# Editing a minibinder against an antibiotic biosynthesis monooxygenase

The target is an antibiotic biosynthesis monooxygenase from Alphaproteobacteria.

Target sequence: MVFEIARLTIDPPRAAEFEAAVAQAESLFRADAGCTGFALQRVEEEAGGYQLVVGWTSIAAHNDVFRATQNFQDWRALAGPFFTEPPQVIHTSTVIGTVSIA

Starting binder sequence: MSREERIEIMLELLRFFFRNGYMSERAYRRYRRRLRRIRRGGGEDDEEFRSLLRFARRWVRFYWDDYEYRLRQAQ

This is the structural model for those sequences.
Amino acid sequence: MVFEIARLTIDPPRAAEFEAAVAQAESLFRADAGCTGFALQRVEEEAGGYQLVVGWTSIAAHNDVFRATQNFQDWRALAGPFFTEPPQVIHTSTVIGTVSIA
Amino acid sequence: MSREERIEIMLELLRFFFRNGYMSERAYRRYRRRLRRIRRGGGEDDEEFRSLLRFARRWVRFYWDDYEYRLRQAQ
Repeated sequence: MVFEIARLTIDPPRAAEFEAAVAQAESLFRADAGCTGFALQRVEEEAGGYQLVVGWTSIAAHNDVFRATQNFQDWRALAGPFFTEPPQVIHTSTVIGTVSIA
Repeated sequence: MSREERIEIMLELLRFFFRNGYMSERAYRRYRRRLRRIRRGGGEDDEEFRSLLRFARRWVRFYWDDYEYRLRQAQ
């Protein structure tokens, strides 16, 4: 199990509209068999900065399976119009402690 | 391919990205303005052009290879 960590940057005045779009998109992620959790976090130090955190059974479940689905395209259509910069994505594993976003 | 032709291809790619929901209107207008300035020659700068190409490639890499091919043709 890994976490997708996606840094997203949007125009700050559109924050409420963006957050509503991400809330609408949550089911697109959770319906995917590889998805183990979903959360959107605001970056407190940066207006318009967000971190999308998604649990995946593997990196391949995200990159090779989910990103090839219509659900990914629906997510892109909902969120893409807000992005002022390309999303930056890494994947992490928890090596110490416990993290749950189920 | 000439610099002017590359700029026109980049403008077409930006319009596609905006119209199809890949980026915000604010990002689209800012990037388009920079390219139009370079095209007019008043702010012509090889480093600015290369910076814009690197920026466009980051968008394509995130959104998959079928448009990355078109972006590479702009180089």

All structures and binding effects here are model predictions, and experiments might show something different.

## Phe55Tyr

Phe55Tyr, in the binder's third helix, makes predicted binding stronger. The original phenylalanine only grazes target Pro86. Tyrosine keeps the ring and adds a hydroxyl, and it forms a hydrogen bond to the backbone of target Thr84. That bond is the likely source of the gain, since an exposed loop backbone offers polar partners that a phenylalanine side chain cannot use. This mutant becomes the running best.

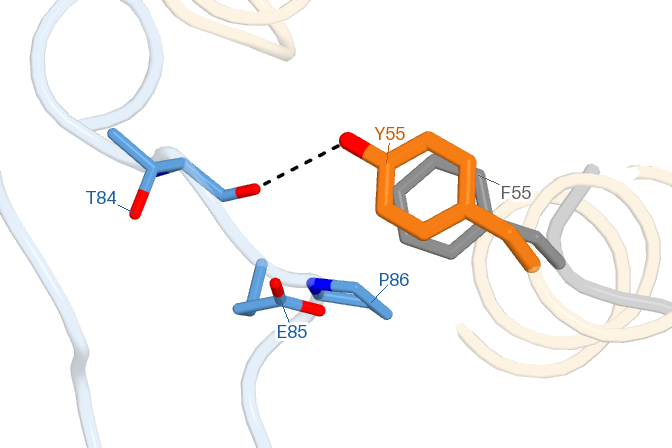
Phe55Tyr beside target Thr84, Glu85 and Pro86, with the old side chain in gray, the new one in orange and target residues in blue. Each close-up shows one of several predicted models, with close polar atoms joined by dashes; the discussion ignores those that don't recur across predictions.

## Asn20Thr + Asp66Ile

With Asn20Thr + Asp66Ile, predicted binding is much weaker. In the running best, Asn20 in the binder's first helix makes a backbone hydrogen bond to target Arg76. Asp66, in the third helix, rests against target Phe72, hydrogen-bonds to target Gln73 and forms a salt bridge with that same arginine. Isoleucine cannot supply those polar interactions, but the mutant has no reliable pose, and either edit could be responsible.

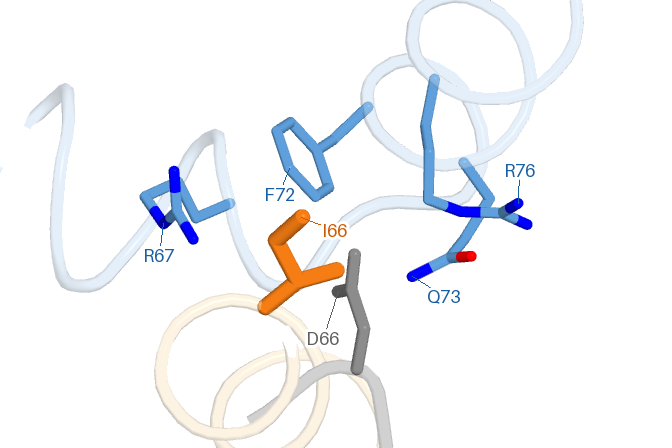
Asp66Ile laid onto the earlier design's pose, with target Arg67, Phe72, Gln73 and Arg76.

## Phe62Leu + Asp66Tyr

Phe62Leu + Asp66Tyr also leaves predicted binding far weaker. Phe62, in the binder's third helix, lies against target Pro87 and Val89 and makes a backbone hydrogen bond to target Arg67. Leucine lacks its broad, flat face, while tyrosine at 66 trades a compact charge for a bulky ring. Both could hurt, though the model cannot place this mutant well enough to show how.

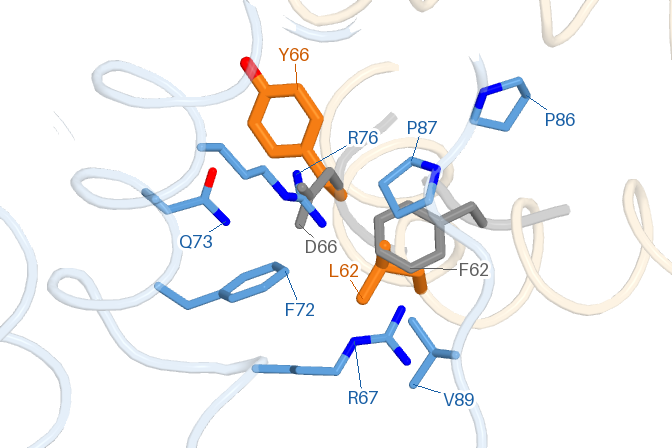
Phe62Leu + Asp66Tyr with target Arg67, Phe72, Gln73, Arg76, Pro86, Pro87 and Val89.

## Arg58Tyr + Asp66Asn

Predicted binding weakens sharply with Arg58Tyr + Asp66Asn. The binder's Arg58, also in the third helix, pairs with target Glu85 and leans on Pro86. Both edits neutralize a side chain that was in a salt bridge, one to target Glu85 and the other to target Arg76. No dependable pose emerges, and the cost cannot be divided between them.

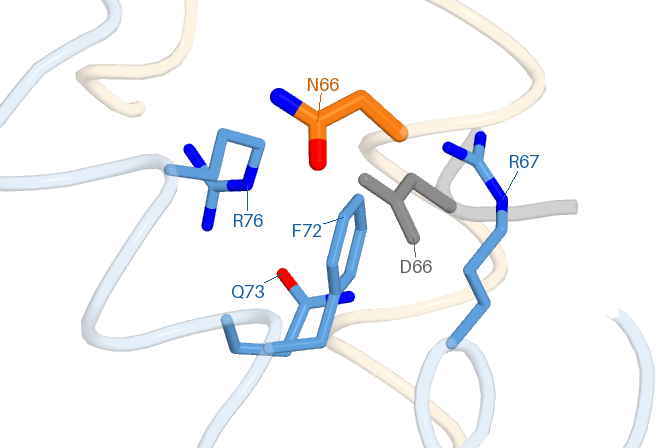
Asp66Asn laid onto the earlier design's pose, near target Arg67, Phe72, Gln73 and Arg76.

## Asp66Trp

On its own, Asp66Trp gives weaker predicted binding. The largest side chain replaces a small one that sat among target Phe72, Gln73 and Arg76. Tryptophan may be too bulky for this spot or a poor match for its polar neighbors, although the resulting pose is too uncertain to tell.

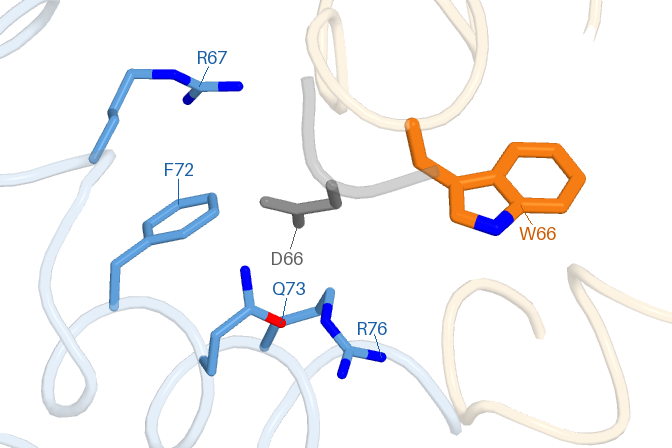
Asp66Trp with target Arg67, Phe72, Gln73 and Arg76.

## Gly21Ala + Asp66Glu

The mutant Gly21Ala + Asp66Glu is predicted to bind more weakly. Gly21, in the loop after the binder's first helix, brushes target Arg76, Ala77, Gly80 and Pro81. Alanine adds a methyl group and restricts the backbone, while glutamate keeps the charge at 66 but holds it farther out. Either might upset the fit, and the model offers no trustworthy placement to check.

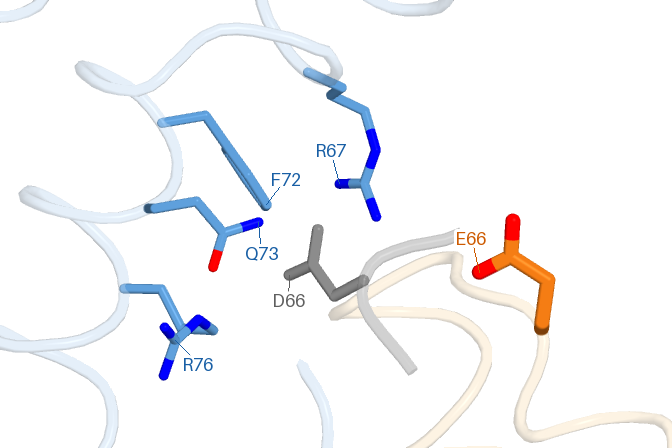
Asp66Glu laid onto the earlier design's pose, alongside target Arg67, Phe72, Gln73 and Arg76.

## Trp59Phe + Asp66Asn

Trp59Phe + Asp66Asn makes predicted binding much weaker. From the binder's third helix, Trp59 spreads across target Phe83, Glu85 and Pro86. A smaller ring would probably cover less of this loop. However, the charge at 66 disappears too, and the mutant's position is unresolved, so the loss belongs to the pair.

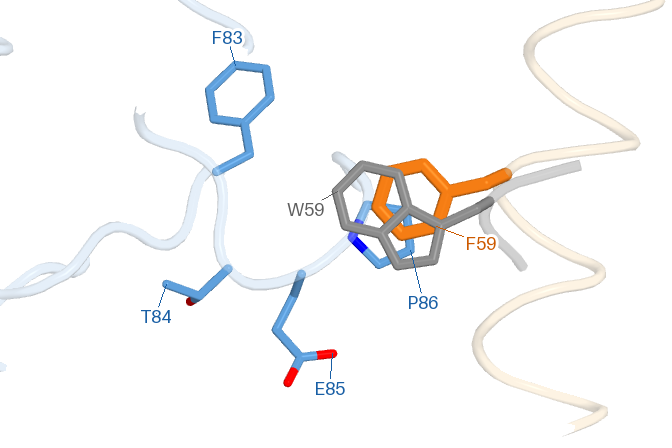
Trp59Phe laid onto the earlier design's pose, against target Phe83, Thr84, Glu85 and Pro86.

## Met23Leu + Trp59Met

For Met23Leu + Trp59Met, predicted binding is again far weaker, with no convincing pose. The binder's loop residue Met23 makes a backbone-to-backbone hydrogen bond with target Gly80, which leucine could in principle keep. Methionine at 59 gives up the broad ring that covered target Phe83, Glu85 and Pro86. Losing tryptophan is a plausible cause, but is not tested alone.

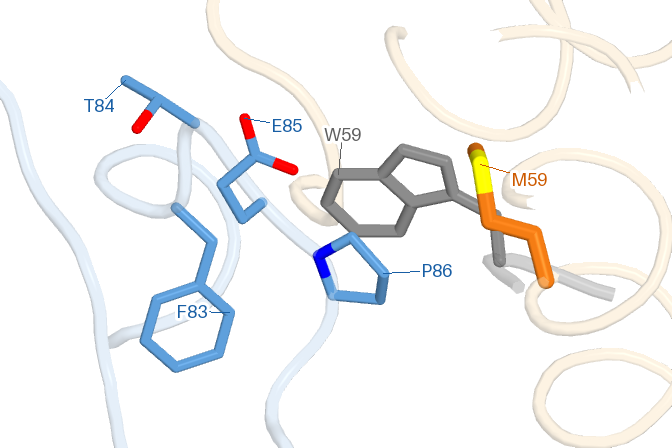
Trp59Met laid onto the earlier design's pose, with target Phe83, Thr84, Glu85 and Pro86.

## Ser24Arg + Tyr31Phe

A large drop in predicted binding follows Ser24Arg + Tyr31Phe. Ser24, in the same binder loop, nestles against target Phe82 and hydrogen-bonds backbone to backbone with Phe83. Such a close approach may leave little room for arginine. Tyr31, in the second helix, only skims target Glu85, and here loses its hydroxyl. Without a settled pose, neither edit can be singled out.

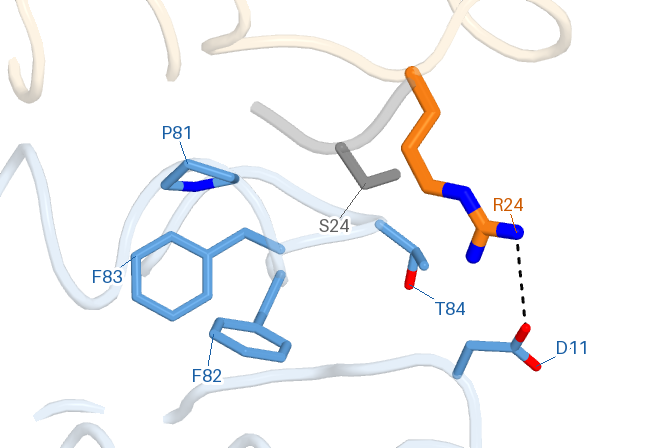
Ser24Arg with target Asp11, Pro81, Phe82, Phe83 and Thr84.

## Tyr22Ile

Tyr22Ile alone is enough to make predicted binding far weaker. This binder loop tyrosine lies against target Arg76, and aromatic rings are good partners for arginine's flat, charged end. Isoleucine is branched and has no ring. The model no longer finds a reliable pose, which suggests that the tyrosine helps anchor the loop.

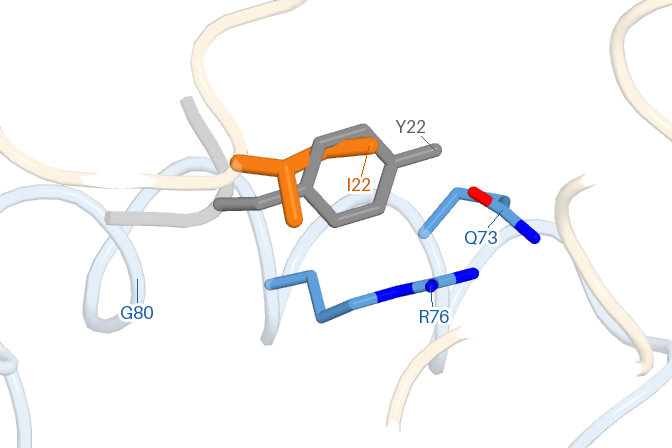
Tyr22Ile near target Gln73, Arg76 and Gly80.

## Tyr63His

Predicted binding is about the same with Tyr63His. The tyrosine, in the binder's third helix, rests on target Arg76, whereas the smaller histidine just reaches target Pro87. This contact with Arg76 therefore seems more dispensable than the one from binder Tyr22. The edit is not kept, and the running best still carries only Phe55Tyr.

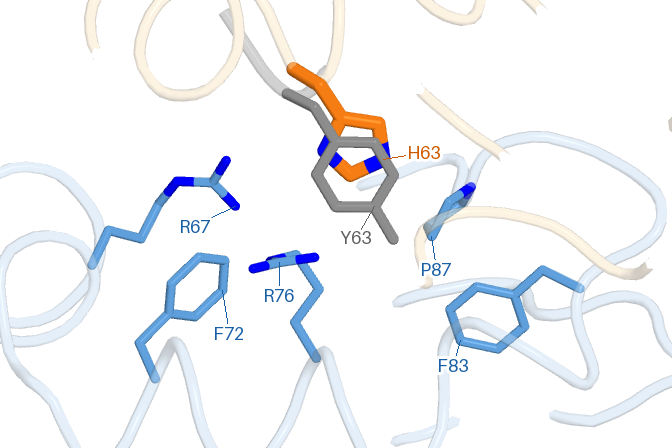
Tyr63His among target Arg67, Phe72, Arg76, Phe83 and Pro87.

## Asp66Asn + Gln73Ala

With Asp66Asn + Gln73Ala, predicted binding is much stronger. Binder residue 66 leaves target Phe72, Gln73 and Arg76, and its new asparagine lies against target Arg67 and hydrogen-bonds to it. The binder's own Gln73, farther along the third helix, had no steady contact, and alanine there lightly touches target Ala68.

Elsewhere, binder Ser24 gains a hydrogen bond to target Asp11, while binder Arg26 loses its salt bridge to that residue. Binder Phe62 picks up target Pro86 but gives up Val89 and its backbone bond to Arg67.

A neutral amide may let the helix settle differently, with alanine favoring helical structure. Still, Asp66Asn also appeared in two much weaker mutants, so its value may depend on its partner edit. Both edits join the running best.

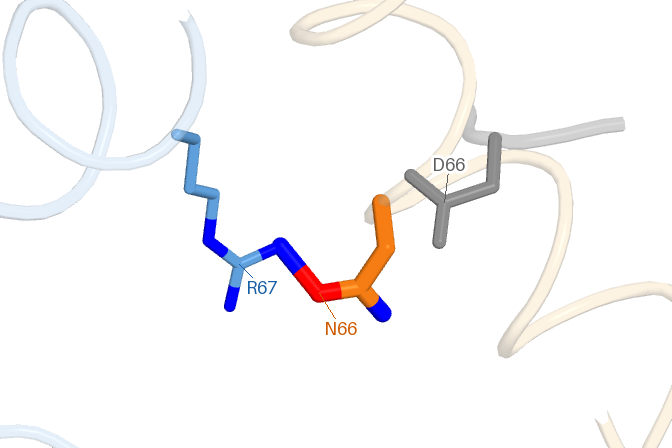
Asp66Asn beside target Arg67, with the old binder laid onto the new pose.

## Arg58Ile + Asn66Asp

Arg58Ile + Asn66Asp makes predicted binding far weaker. Isoleucine at binder position 58 still touches target Pro86 but cannot keep the salt bridge to Glu85, and binder Tyr55 loses its packing against that glutamate too. Aspartate at 66 leaves target Arg67 and returns to Gln73 and Arg76, while binder Arg26 pairs with target Asp11 again. Those restored salt bridges do not rescue the mutant. The cost could come from the looser hold on Glu85, the reversal at 66, or both.

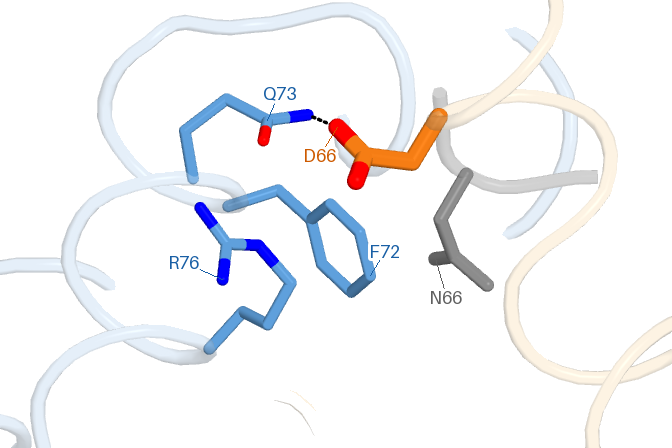
Asn66Asp with target Phe72, Gln73 and Arg76, the old binder laid onto the new pose.

## Trp59Phe + Phe62Ile

Predicted binding falls steeply for Trp59Phe + Phe62Ile. In the running best, binder Trp59 covers target Glu85 and Pro86, and binder Phe62 covers Pro86 and Pro87. Proline rings sit well against aromatic faces, so shrinking one ring and removing the other probably strips away useful packing. The mutant cannot be placed with any certainty.

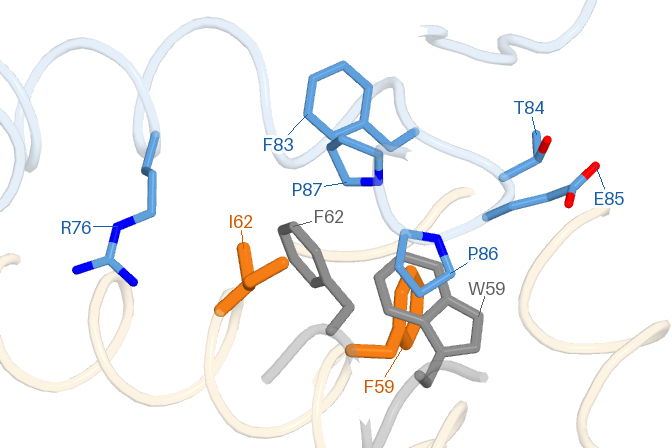
Trp59Phe + Phe62Ile with target Arg76 and the stretch from Phe83 to Pro87.

## Arg26Leu + Arg70Tyr

Arg26Leu + Arg70Tyr yields weaker predicted binding. Arg26, in the binder's second helix, lay against target Asp11, while leucine only brushes Asp11 and Thr84. Arg70, in the third helix, sat near the like charge of target Arg76, and tyrosine finds no steady partner.

The pose also shifts. Binder Ser24 swaps its hydrogen bond to target Asp11 for one to the Phe83 backbone, and binder Tyr55 gains contacts with target Glu85 and Pro86. Meanwhile, binder Arg58 loses its salt bridge to Glu85 and binder Phe62 leaves Pro86, losses that may outweigh the gains.

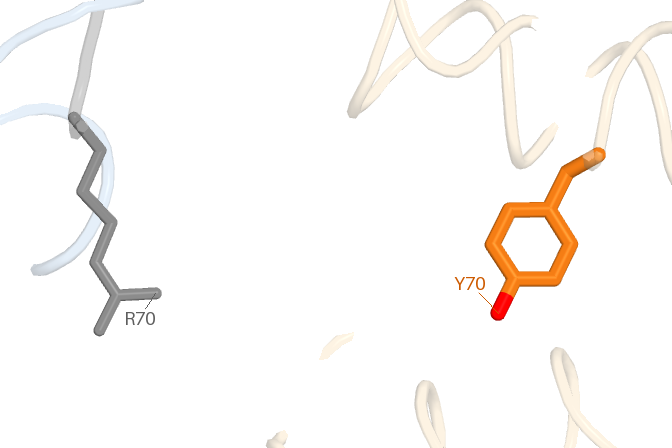
Arg70Tyr with the old binder laid onto the new pose and no target residue close enough to be drawn.

## Arg70Gln

By itself, Arg70Gln makes predicted binding weaker. It removes the like charge near target Arg76, which might seem helpful, but glutamine makes only a glancing contact with target Asp64. Binder Tyr55 loses both its hydrogen bond to the target's Thr84 backbone and its packing against Glu85, and binder Ser24 again switches from target Asp11 to Phe83.

Binder Arg26 and Phe62 regain their bonds to target Asp11 and Arg67, respectively. Arg70 may help maintain a better overall fit, although its own contacts do not explain how.

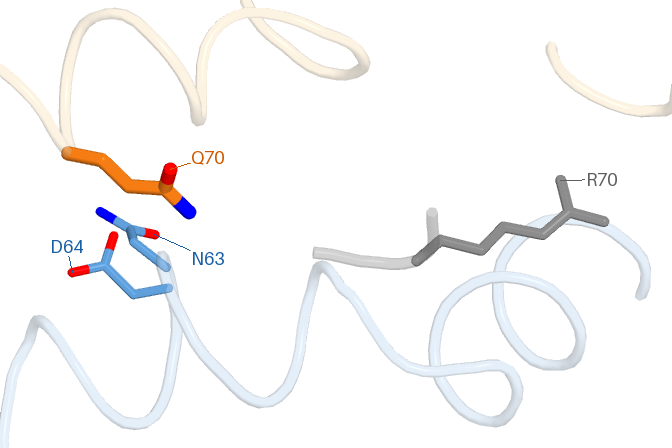
Arg70Gln near target Asn63 and Asp64, with the old binder laid onto the new pose.

## Arg26Phe + Arg70Tyr

Much weaker binding is predicted for Arg26Phe + Arg70Tyr, and the pose becomes unreliable. Rings replace the binder arginines near target Asp11 and Arg76. The earlier mutant with Tyr70 and Leu26 lost less, which suggests that phenylalanine suits position 26 worse than leucine does, perhaps because a rigid, nonpolar ring fits poorly beside an aspartate.

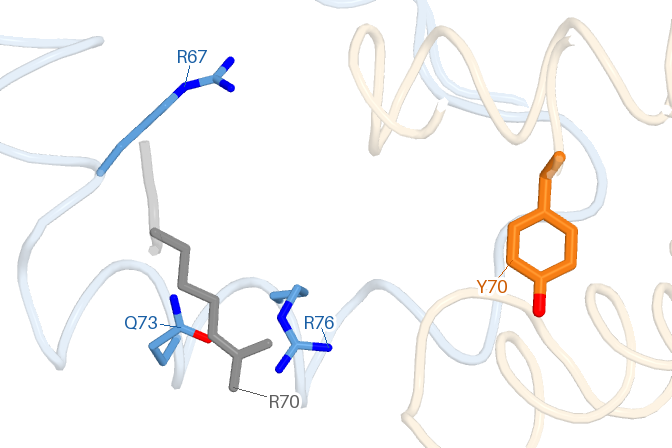
Arg70Tyr laid onto the earlier design's pose, with target Arg67, Gln73 and Arg76.

## Arg26Asp + Tyr69Asp

Arg26Asp + Tyr69Asp makes predicted binding stronger. Locally, neither edit looks favorable. Binder Asp26 puts a negative charge near target Asp11, and Asp69, in the third helix, gives up the tyrosine's packing against target Asn63 and Arg67.

The gains come from their neighbors: binder Arg30 now forms a salt bridge with target Asp11, and binder Arg70 settles against target Arg67. The shorter side chains may make room for these arginines, though neither edit is tested alone. Both are carried into the running best.

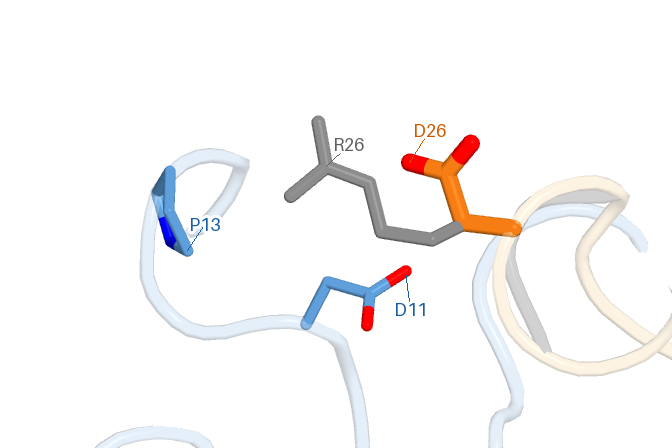
Arg26Asp beside target Asp11 and Pro13.

## Tyr31Leu

With Tyr31Leu, predicted binding is far weaker and no dependable pose remains. The tyrosine, in the binder's second helix, has only a faint contact with target Glu85, which does not explain so large a loss. It may instead support the binder's own fold. Since the much weaker mutant containing Tyr31Phe also lacked the hydroxyl, both that group and the ring could matter.

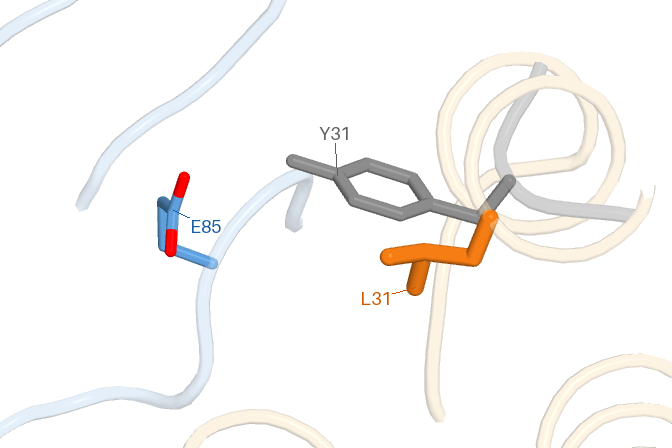
Tyr31Leu near target Glu85.

## The best design

The best design overall carries Arg26Asp + Phe55Tyr + Asp66Asn + Tyr69Asp + Gln73Ala. Its predicted binding is much stronger than that of the starting binder, and its interface is modelled with confidence.

Final binder sequence: MSREERIEIMLELLRFFFRNGYMSEDAYRRYRRRLRRIRRGGGEDDEEFRSLLRYARRWVRFYWDNYEDRLRAAQ

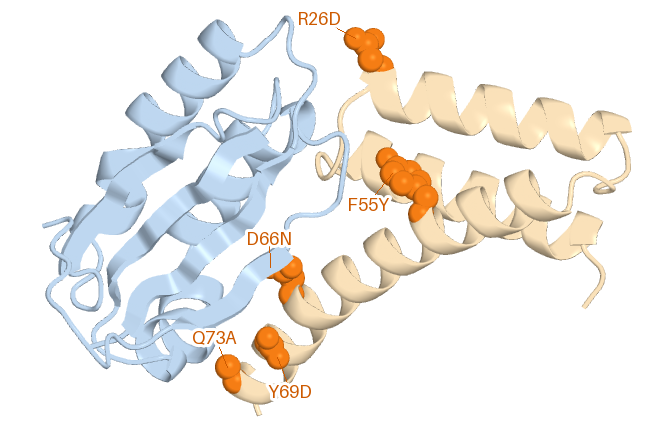
The whole final complex, with the target in pale blue, the binder in pale orange and the side chains that differ from the start as orange spheres.

## What this target wants from a binder

The predictions favor a firm hold on the target loop from Phe83 to Pro87. Binder position 55 does better with tyrosine, whose hydroxyl can reach the Thr84 backbone, and Arg58 supplies a positive partner for Glu85. The broad aromatic faces of Trp59 and Phe62 cover the prolines. Every mutant replacing Arg58, Trp59 or Phe62 has much weaker predicted binding, although each carries a second edit.

Alongside this, binder residues 20 to 24 follow the target from Arg76 to Phe83, largely through backbone hydrogen bonds. The predictions favor keeping the Tyr22 ring against target Arg76 and, less certainly, small residues at 21 and 24. Binder Ala27 sits against target Thr84.

At the edges, the favored design meets target Asp11 with Arg30 and target Arg67 with Arg70. It pairs Asp26 with Asp69, and Asn66 with Ala73, although Asn66 is not among the main contacts in the final complex. Binder position 63 tolerates histidine.

The changes to avoid, by these predictions, are bulky or hydrophobic residues at 26 and 66, aliphatic replacements for Tyr22 or Tyr31, and glutamine or tyrosine in place of Arg70. Charges need to be judged in context, since removing a like charge near this target can weaken predicted binding, and a mutant that gives up salt bridges can strengthen it.